A tyrosine on a helix of the DNA damage-inducible protein DinB from Portibacter offered an aromatic face and a hydrogen-bonding hydroxyl at one end of a site rich in ring side chains. The design set against it was a 67-residue minibinder. All structures and outcomes here were computed by a prediction model, and none was measured in a lab.

Target sequence: MKYHFKPNDDEYPVFYKGYIDTLEDKDLLPTLRNEKKYALDLFKKIPLEKANYQYQEGKWSVKQVLLHIIDTEMVFSYRALAISRGETQELPGFDQDEYMAEVNVDETTLSELIQCFDHLRSANIILFSMLRKQDLDKIGVASGYSVSARTLGYFISGHCKYHVNILKDRYGV

Starting binder: MKEKIREALQSLSDDEFIEESIQFPLSLAIKGPPKSGIYVLDGVRYPFEDFLEVYVEVYAEWKKRKQ

Folding the sequences together gives this model.
Amino acid sequence: MKYHFKPNDDEYPVFYKGYIDTLEDKDLLPTLRNEKKYALDLFKKIPLEKANYQYQEGKWSVKQVLLHIIDTEMVFSYRALAISRGETQELPGFDQDEYMAEVNVDETTLSELIQCFDHLRSANIILFSMLRKQDLDKIGVASGYSVSARTLGYFISGHCKYHVNILKDRYGV
Amino acid sequence: MKEKIREALQSLSDDEFIEESIQFPLSLAIKGPPKSGIYVLDGVRYPFEDFLEVYVEVYAEWKKRKQ
Repeated sequence: MKYHFKPNDDEYPVFYKGYIDTLEDKDLLPTLRNEKKYALDLFKKIPLEKANYQYQEGKWSVKQVLLHIIDTEMVFSYRALAISRGETQELPGFDQDEYMAEVNVDETTLSELIQCFDHLRSANIILFSMLRKQDLDKIGVASGYSVSARTLGYFISGHCKYHVNILKDRYGV
Repeated sequence: MKEKIREALQSLSDDEFIEESIQFPLSLAIKGPPKSGIYVLDGVRYPFEDFLEVYVEVYAEWKKRKQ
């Protein structure tokens, strides 16, 4: 079988099922590559004057959404790395609002955030390409729940796509 | 309390429920279970354990209707 897709039911807790059911019948690497292009195509169209735009008071700015995508990909990719390497220690969750409160994006340009995302995804695609099926099958505990390294790879793509669609639908970009 | 959760979830449009069925798992993957023990949907506070149990049931029912 040349393509491997979607985690099996035993690779994640049952309440992840709603997200898993939205996955296309594509292998992990094509999924990461295609979603990278989808995200970059949108990010490159973001008008510079919208870089600090918030569609509603109290919501993140466009730059903060991009940073959250980056933060979460770093955490999910580290979890996938650790689990695929046999890590048995529980890996912590993180609070995205607490993380965002500890950073000031004002001095970072939209272009720099887009470049960071591009490089980060490119590196992660290579790191996932090194994993064998048995590495992707490994189960660890992250944010209090049992999960496979494969599932975390799909979560990188799905989380990014969710926020890219928010940028389109709510920020008008 | 579980009935109130069920009613809240069942009152969502299909588009709203699809969004919740993506956002809720991703939130748990990021944060894990809320430290407060409370989940907020549309500004209303629910005990997280009850919400999770009802969510799993409602999702399974919604999935069957869409087949």

That tyrosine, the target's Tyr162, met Glu19, Ile22, Gln23 and Leu26 from the binder's second helix. Further along, binder Ala29 and Ile30 lay against target Phe76 and neighbouring rings. The binder's third helix covered the target stretch from Val14 to Asp21. A script chose the edits, and each candidate was built on and compared with the current lead, initially the starting binder.

Q23R+Y59L caused a large decrease in predicted affinity. In the second helix, Arg23 still touched target Tyr162 but lacked the glutamine's hydrogen bond. In the third, Tyr59 had lain across target Lys17 and Gly18 and hydrogen-bonded to Asp21, whereas the shorter leucine, with no hydroxyl, only grazed Gly18. Binder Glu19 also lost its hydrogen bond to Tyr162. Either edit could have been responsible.

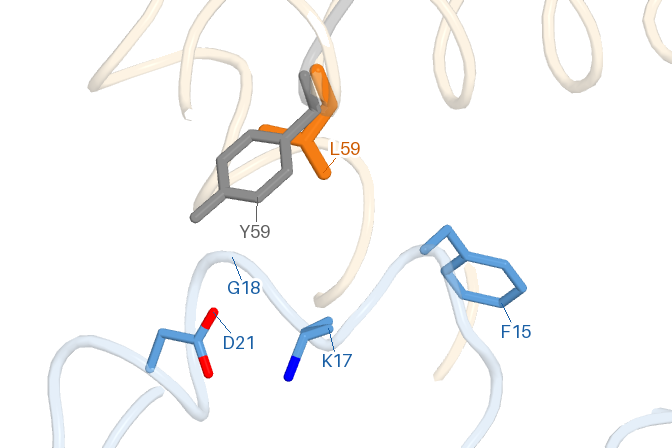
Y59L near target Phe15, Lys17, Gly18 and Asp21, with the old side chain gray, the new one orange and target residues blue. Throughout, dashed lines are the polar contacts of just the one model drawn; the text follows the consensus of the predictions, so the two can differ.

Q23R+Y55G underperformed in silico. This time Arg23 hydrogen-bonded to target Tyr162, but its positive charge sat close to that of target Arg170. Glycine at 55 removed a ring that had rested against target Phe15, and put a flexible residue into the third helix. Charge repulsion and lost packing were both plausible costs.

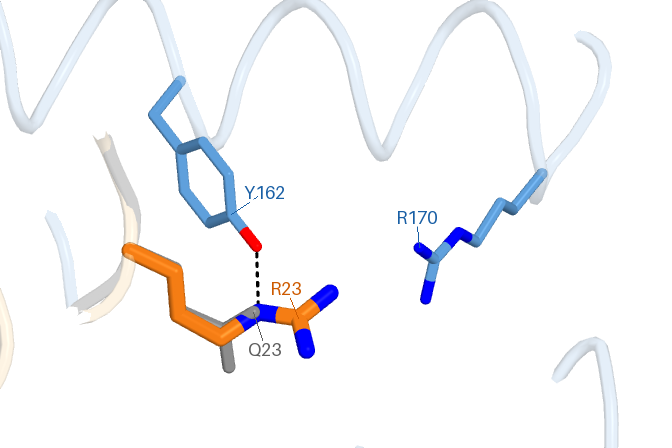
Q23R beside target Tyr162 and Arg170.

With A29I+P33I, predicted affinity decreased. Ile29 kept the alanine's contacts with target Tyr16, Phe76 and Phe155, along with its backbone hydrogen bonds to Arg79 and Ser143, and also reached Tyr19. Ile33, in the following loop, met target Tyr145 as proline had. Binder Leu28, however, lost its backbone bond to Ser143. The added bulk at 29 or the freer loop may have shifted the backbone.

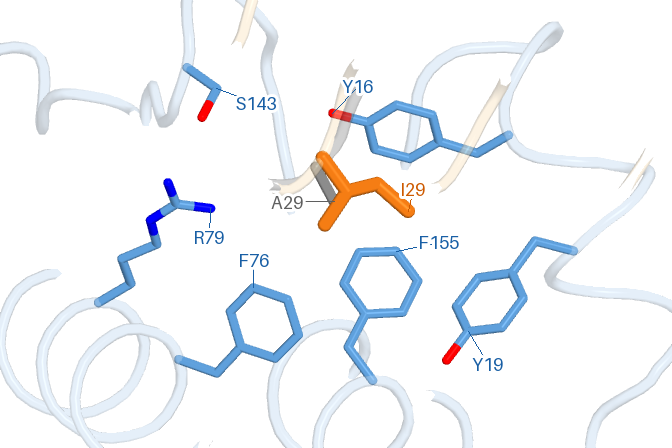
A29I among target Tyr16, Tyr19, Phe76, Arg79, Ser143 and Phe155.

L28P underperformed by a wide margin. Leu28, late in the second helix, had touched target Phe15 and made a backbone hydrogen bond to Ser143. With proline there, the model could not place the binder reliably. Proline lacks an amide hydrogen and restricts the backbone, so it probably distorted a segment that bonded to the target through its main chain.

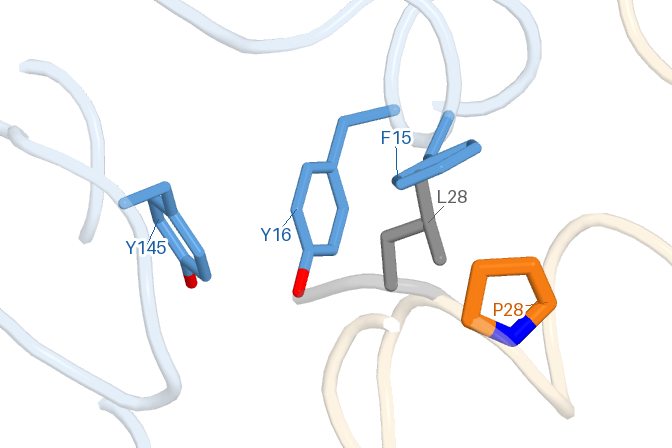
L28P with target Phe15, Tyr16 and Tyr145.

Predicted affinity fell steeply with L26F. The leucine had fitted against target His159 and Tyr162. Phenylalanine kept His159 and reached Tyr19, Phe155 and Gly158, but left Tyr162. Nearby, binder Ser21 lost its backbone bond to target Tyr19, and binder Ile22 lost touch with target Thr22. The larger ring may have found room only by displacing the helix.

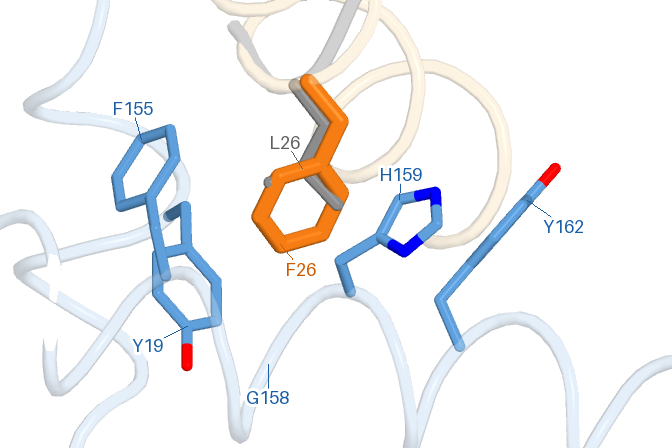
L26F amid target Tyr19, Phe155, Gly158, His159 and Tyr162.

E19M decreased predicted affinity. The binder's glutamate had lain against target Tyr162, hydrogen-bonded to it and formed a salt bridge with Arg170. Methionine preserved only the nonpolar contact, which suggested that the carboxylate contributed something a chain of similar length could not.

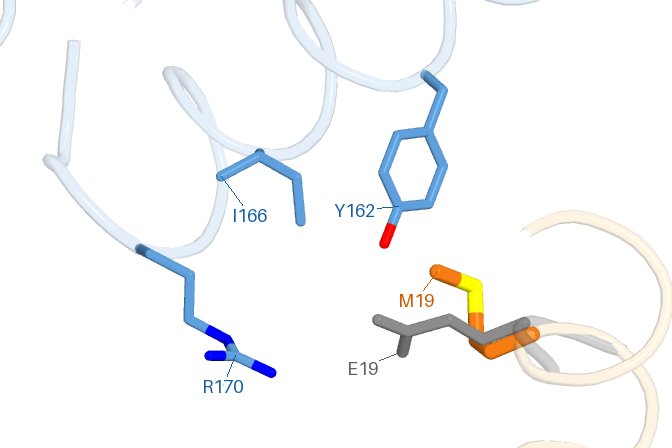
E19M near target Tyr162, Ile166 and Arg170.

S21M outperformed the starting binder in silico and became the current lead. Ser21, in the second helix, had contacted the target through a backbone hydrogen bond to Tyr19. Methionine instead settled over target Gly18, where the absence of a side chain leaves room for a long nonpolar group. Binder Leu28 also gained contact with target Tyr145, while Ile22 lost target Thr22. Better coverage of the target surface was a reasonable explanation.

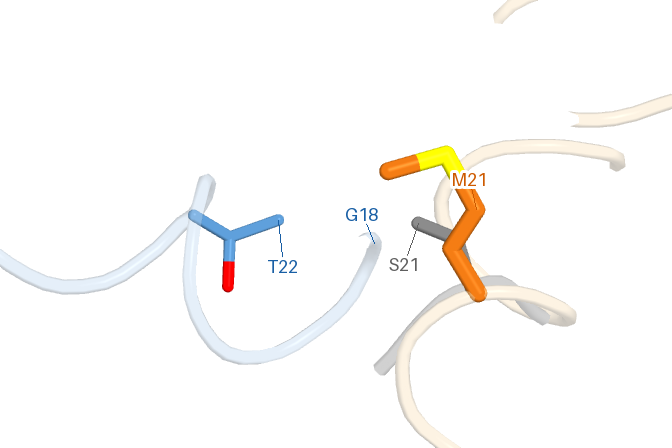
S21M beside target Gly18 and Thr22.

E19H+I22L fell far below the new lead in predicted affinity. His19 kept the hydrogen bond and packing with target Tyr162, but made no salt bridge to Arg170. Leu22 retained the isoleucine's contacts with target Tyr19 and Tyr162 and added Thr22. Meanwhile the recently gained contacts, binder Met21 with target Gly18 and binder Leu28 with target Tyr145, disappeared, hinting at a reseated helix.

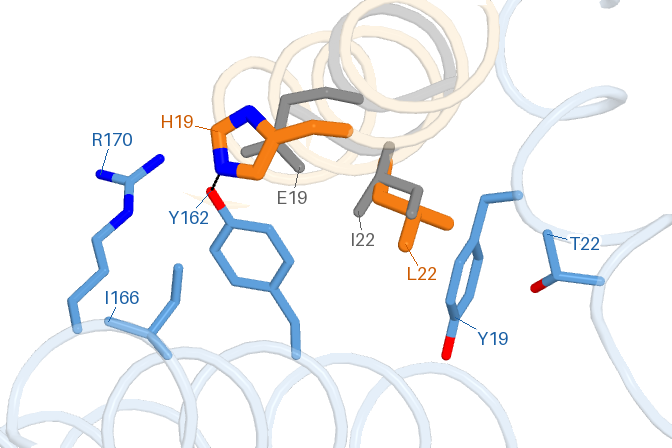
I22L and E19H with target Tyr19, Thr22, Tyr162, Ile166 and Arg170.

Y55E+K63R, both in the third helix, underperformed badly in silico. Glu55 stayed against target Phe15 and added a hydrogen bond to Tyr145, but it placed a charge where an aromatic ring had been. Arg63 found no stable partner, so the lysine's salt bridge to target Asp21 was gone despite the conserved charge. Binder Leu52 and Val56 also slipped off target Phe15 and Val14, respectively.

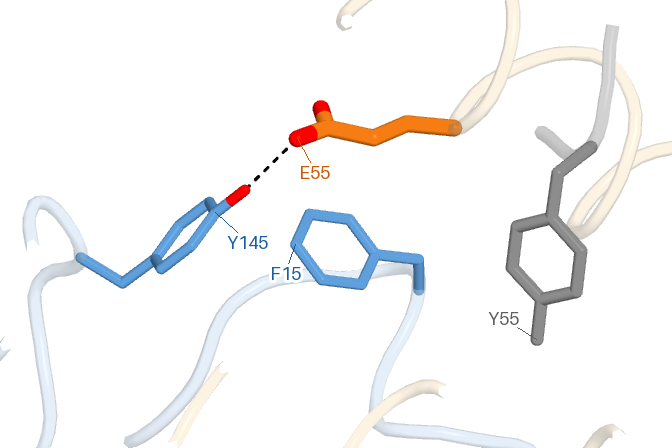
Y55E near target Phe15 and Tyr145, with the old binder overlaid on the new pose.

E19Y brought a large drop in predicted affinity. The new tyrosine leaned against target Tyr162 and hydrogen-bonded to Asp169, giving up the glutamate's polar links to Tyr162 and Arg170. Binder Leu26 lost target Tyr19, and Leu28 lost target Tyr145. The new bond apparently did not make up for the old ones.

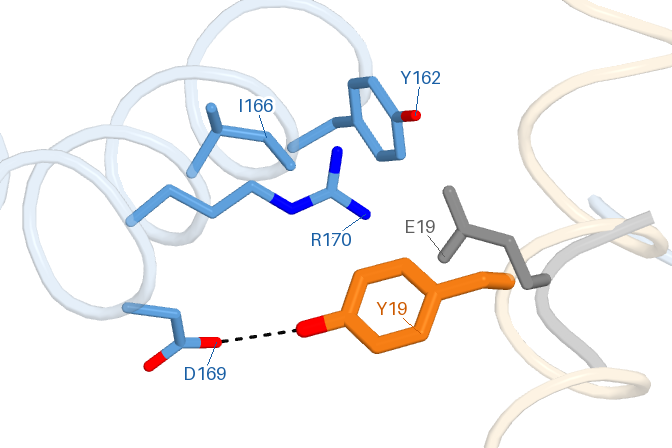
E19Y with target Tyr162, Ile166, Asp169 and Arg170.

Predicted affinity also decreased sharply with L52K. In the third helix, Leu52 had helped cover target Phe15, while lysine made no lasting contact, as might be expected of a charged group that prefers water. The effects spread: binder Ala29 gained backbone bonds to target Tyr16 and Tyr145, but Leu28 lost its bond to target Ser143 and Glu19 its salt bridge to target Arg170.

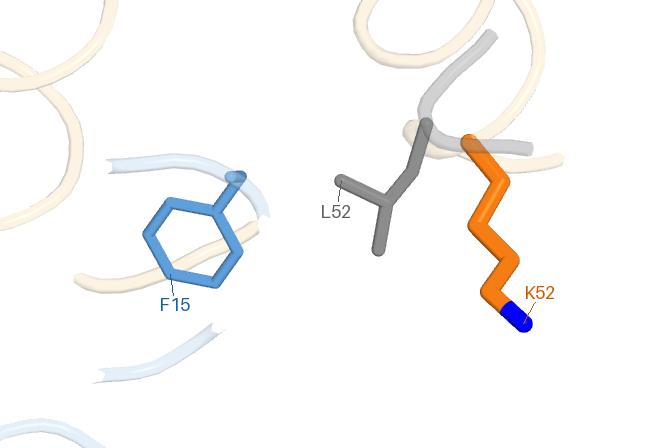
L52K beside target Phe15.

Q23R alone left predicted affinity essentially unchanged, and the current lead stayed. Arginine remained against target Tyr162 without the glutamine's hydrogen bond, so that bond seemed dispensable. This pointed to Y59L and Y55G as the likelier costs in the earlier pairs, although those candidates had lacked Met21.

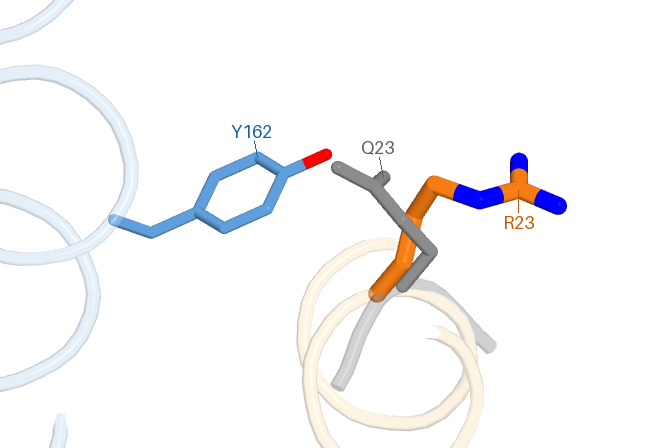
Q23R against target Tyr162.

E19A underperformed heavily in silico. Alanine was too short to reach target Tyr162 or Arg170, and no other contacts changed. That made it fairly direct evidence that the glutamate side chain helped hold this end of the second helix.

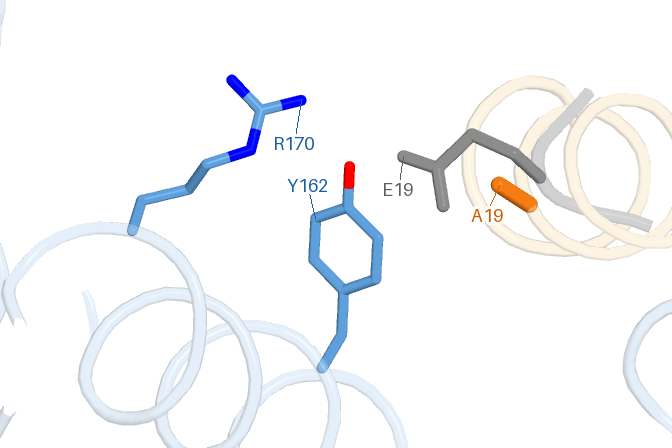
E19A near target Tyr162 and Arg170.

For E19G+P33E, the decrease in predicted affinity was again large. Glycine, like alanine, left target Tyr162 and Arg170 without a partner at this position. In the loop, Glu33 only brushed target Ser143 and Tyr145, where proline had sat firmly against the tyrosine. Given the alanine result, losing Glu19 could have sufficed, so the cost of P33E remained unknown.

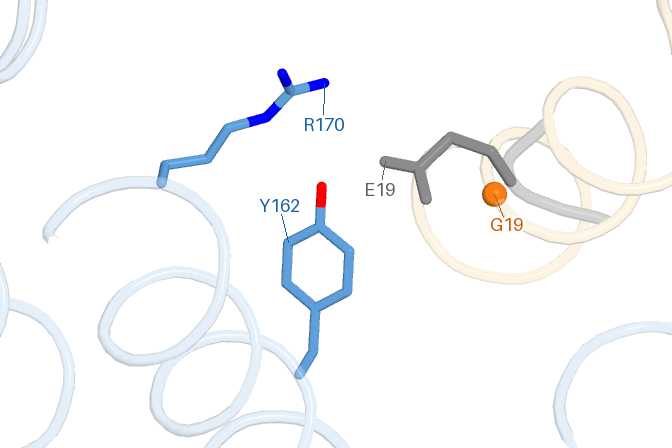
E19G near target Tyr162 and Arg170.

I22L by itself greatly decreased predicted affinity. Leucine again touched target Tyr19, Thr22 and Tyr162, and binder Leu28 again lost target Tyr145. Those contacts hardly explained so large a drop, though isoleucine's branching close to the backbone may have suited the space better. The result also meant that E19H could not be assigned the blame for the earlier pair.

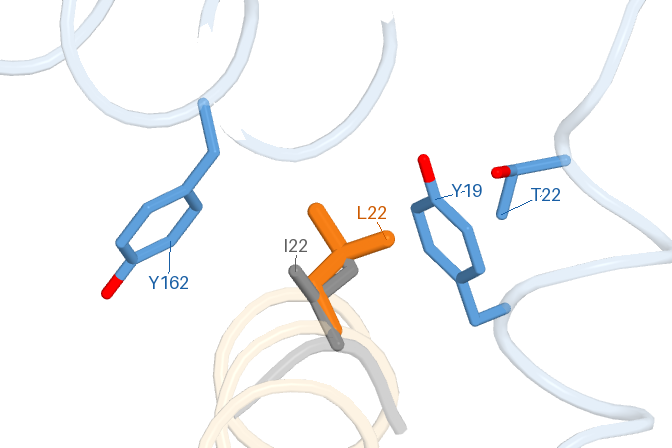
I22L among target Tyr19, Thr22 and Tyr162.

F24V+P25G increased predicted affinity, and this candidate became the current lead. Both edits lay midway along the second helix. Phe24 had made no consistent contact, and valine only skimmed target Phe15. Pro25 had rested against target Tyr16 and Tyr19, which glycine scarcely touched.

The gains came from neighbours: binder Ile22 regained target Thr22, Leu26 met target Tyr162, and Leu28 formed a backbone hydrogen bond to target Tyr16. Removing a rigid proline, a bulky ring or both may have let the helix seat better. Neither edit was tested alone. Notably, Glu19 lost its salt bridge to target Arg170, and both it and Gln23 kept only their hydrogen bonds to Tyr162.

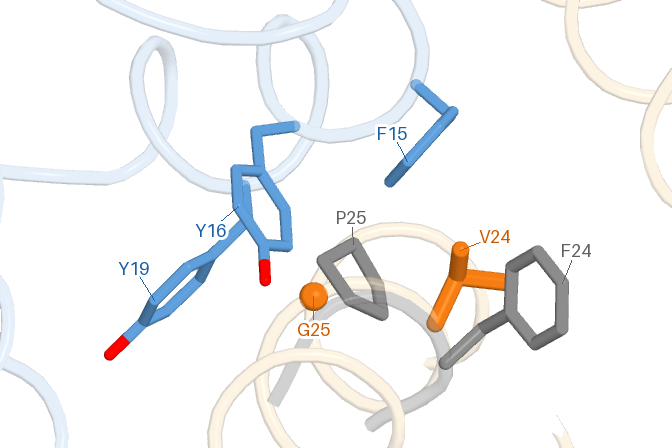
P25G and F24V near target Phe15, Tyr16 and Tyr19.

G32Q underperformed that lead by a long way in silico. Gly32, in the loop after the second helix, had lightly contacted target Ser143 and Tyr145. Glutamine hydrogen-bonded to target Glu90 and lay against Pro92, Gly93 and Ser143. On either side, however, binder Lys31 exchanged its contact with target Asp95 for a backbone bond to Ser143, and Pro33 left Tyr145. The loop may have depended on a turn that glycine makes most easily.

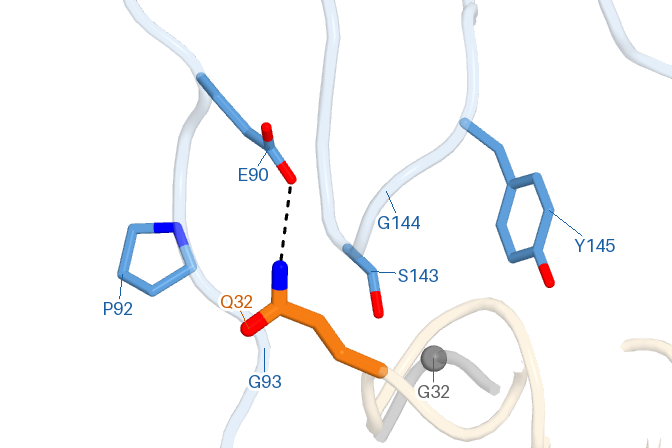
G32Q with target Glu90, Pro92, Gly93, Ser143, Gly144 and Tyr145.

V24K+V56M produced a large decrease in predicted affinity. Lys24 lay more fully against target Phe15 than valine had, bringing a charge near the ring. In the third helix, Met56 kept target Val14 but lost the valine's contact with Phe15. Poorer nonpolar cover of that ring was a possible cause, though the edits were not separated.

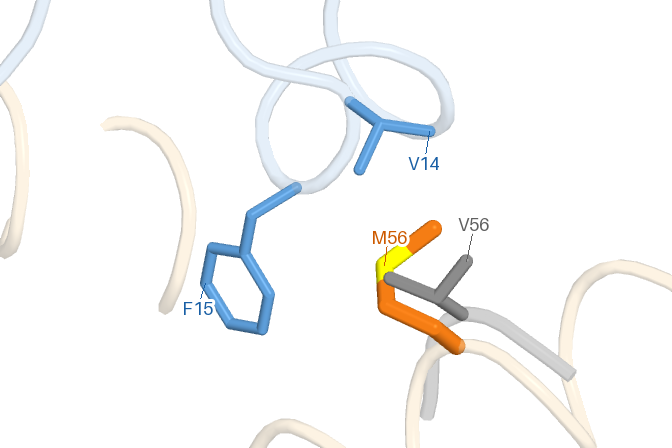
V56M beside target Val14 and Phe15.

The best design overall carried S21M+F24V+P25G. It far outperformed the starting binder in silico, and its interface was modelled with confidence.

Final binder: MKEKIREALQSLSDDEFIEEMIQVGLSLAIKGPPKSGIYVLDGVRYPFEDFLEVYVEVYAEWKKRKQ

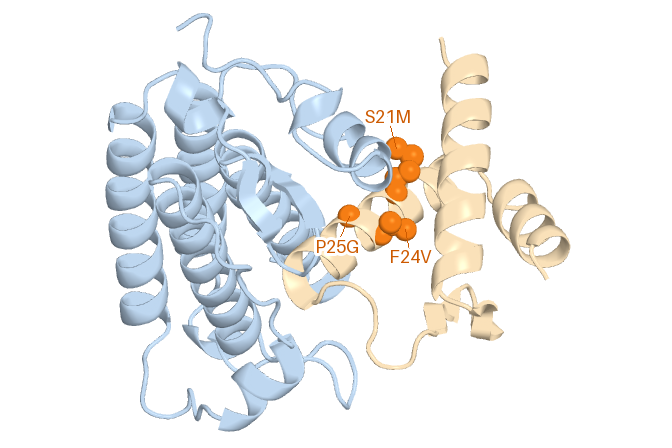
The whole final complex, with the target pale blue, the binder pale orange and side chains that differ from the start as orange spheres.

Around target Tyr162, the predictions favored glutamate at binder position 19, isoleucine at 22 and leucine at 26. Every candidate that replaced Glu19 underperformed, although the best design managed without its salt bridge. Position 23 accepted glutamine or arginine. Methionine at 21 suited the open surface over target Gly18, and valine at 24 with glycine at 25 was favored as a pair.

In the middle of the site, the predictions favored keeping Leu28, Ala29 and Ile30, which combined nonpolar contact against the target's rings with backbone bonds to Tyr16, Arg79, Ser143 and Phe94. Glycine was preferred at 32. On the third helix, the favored arrangement had nonpolar Leu52 and Val56 over target Phe15, with Tyr59 and Lys63 reaching target Asp21, though only position 52 was tested alone.

The changes to avoid, by these predictions, were proline at 28, leucine at 22, a bulky ring at 26 and charged side chains facing target Phe15. Extra contacts were a poor guide, since several edits reached new target residues while their neighbours lost their hold.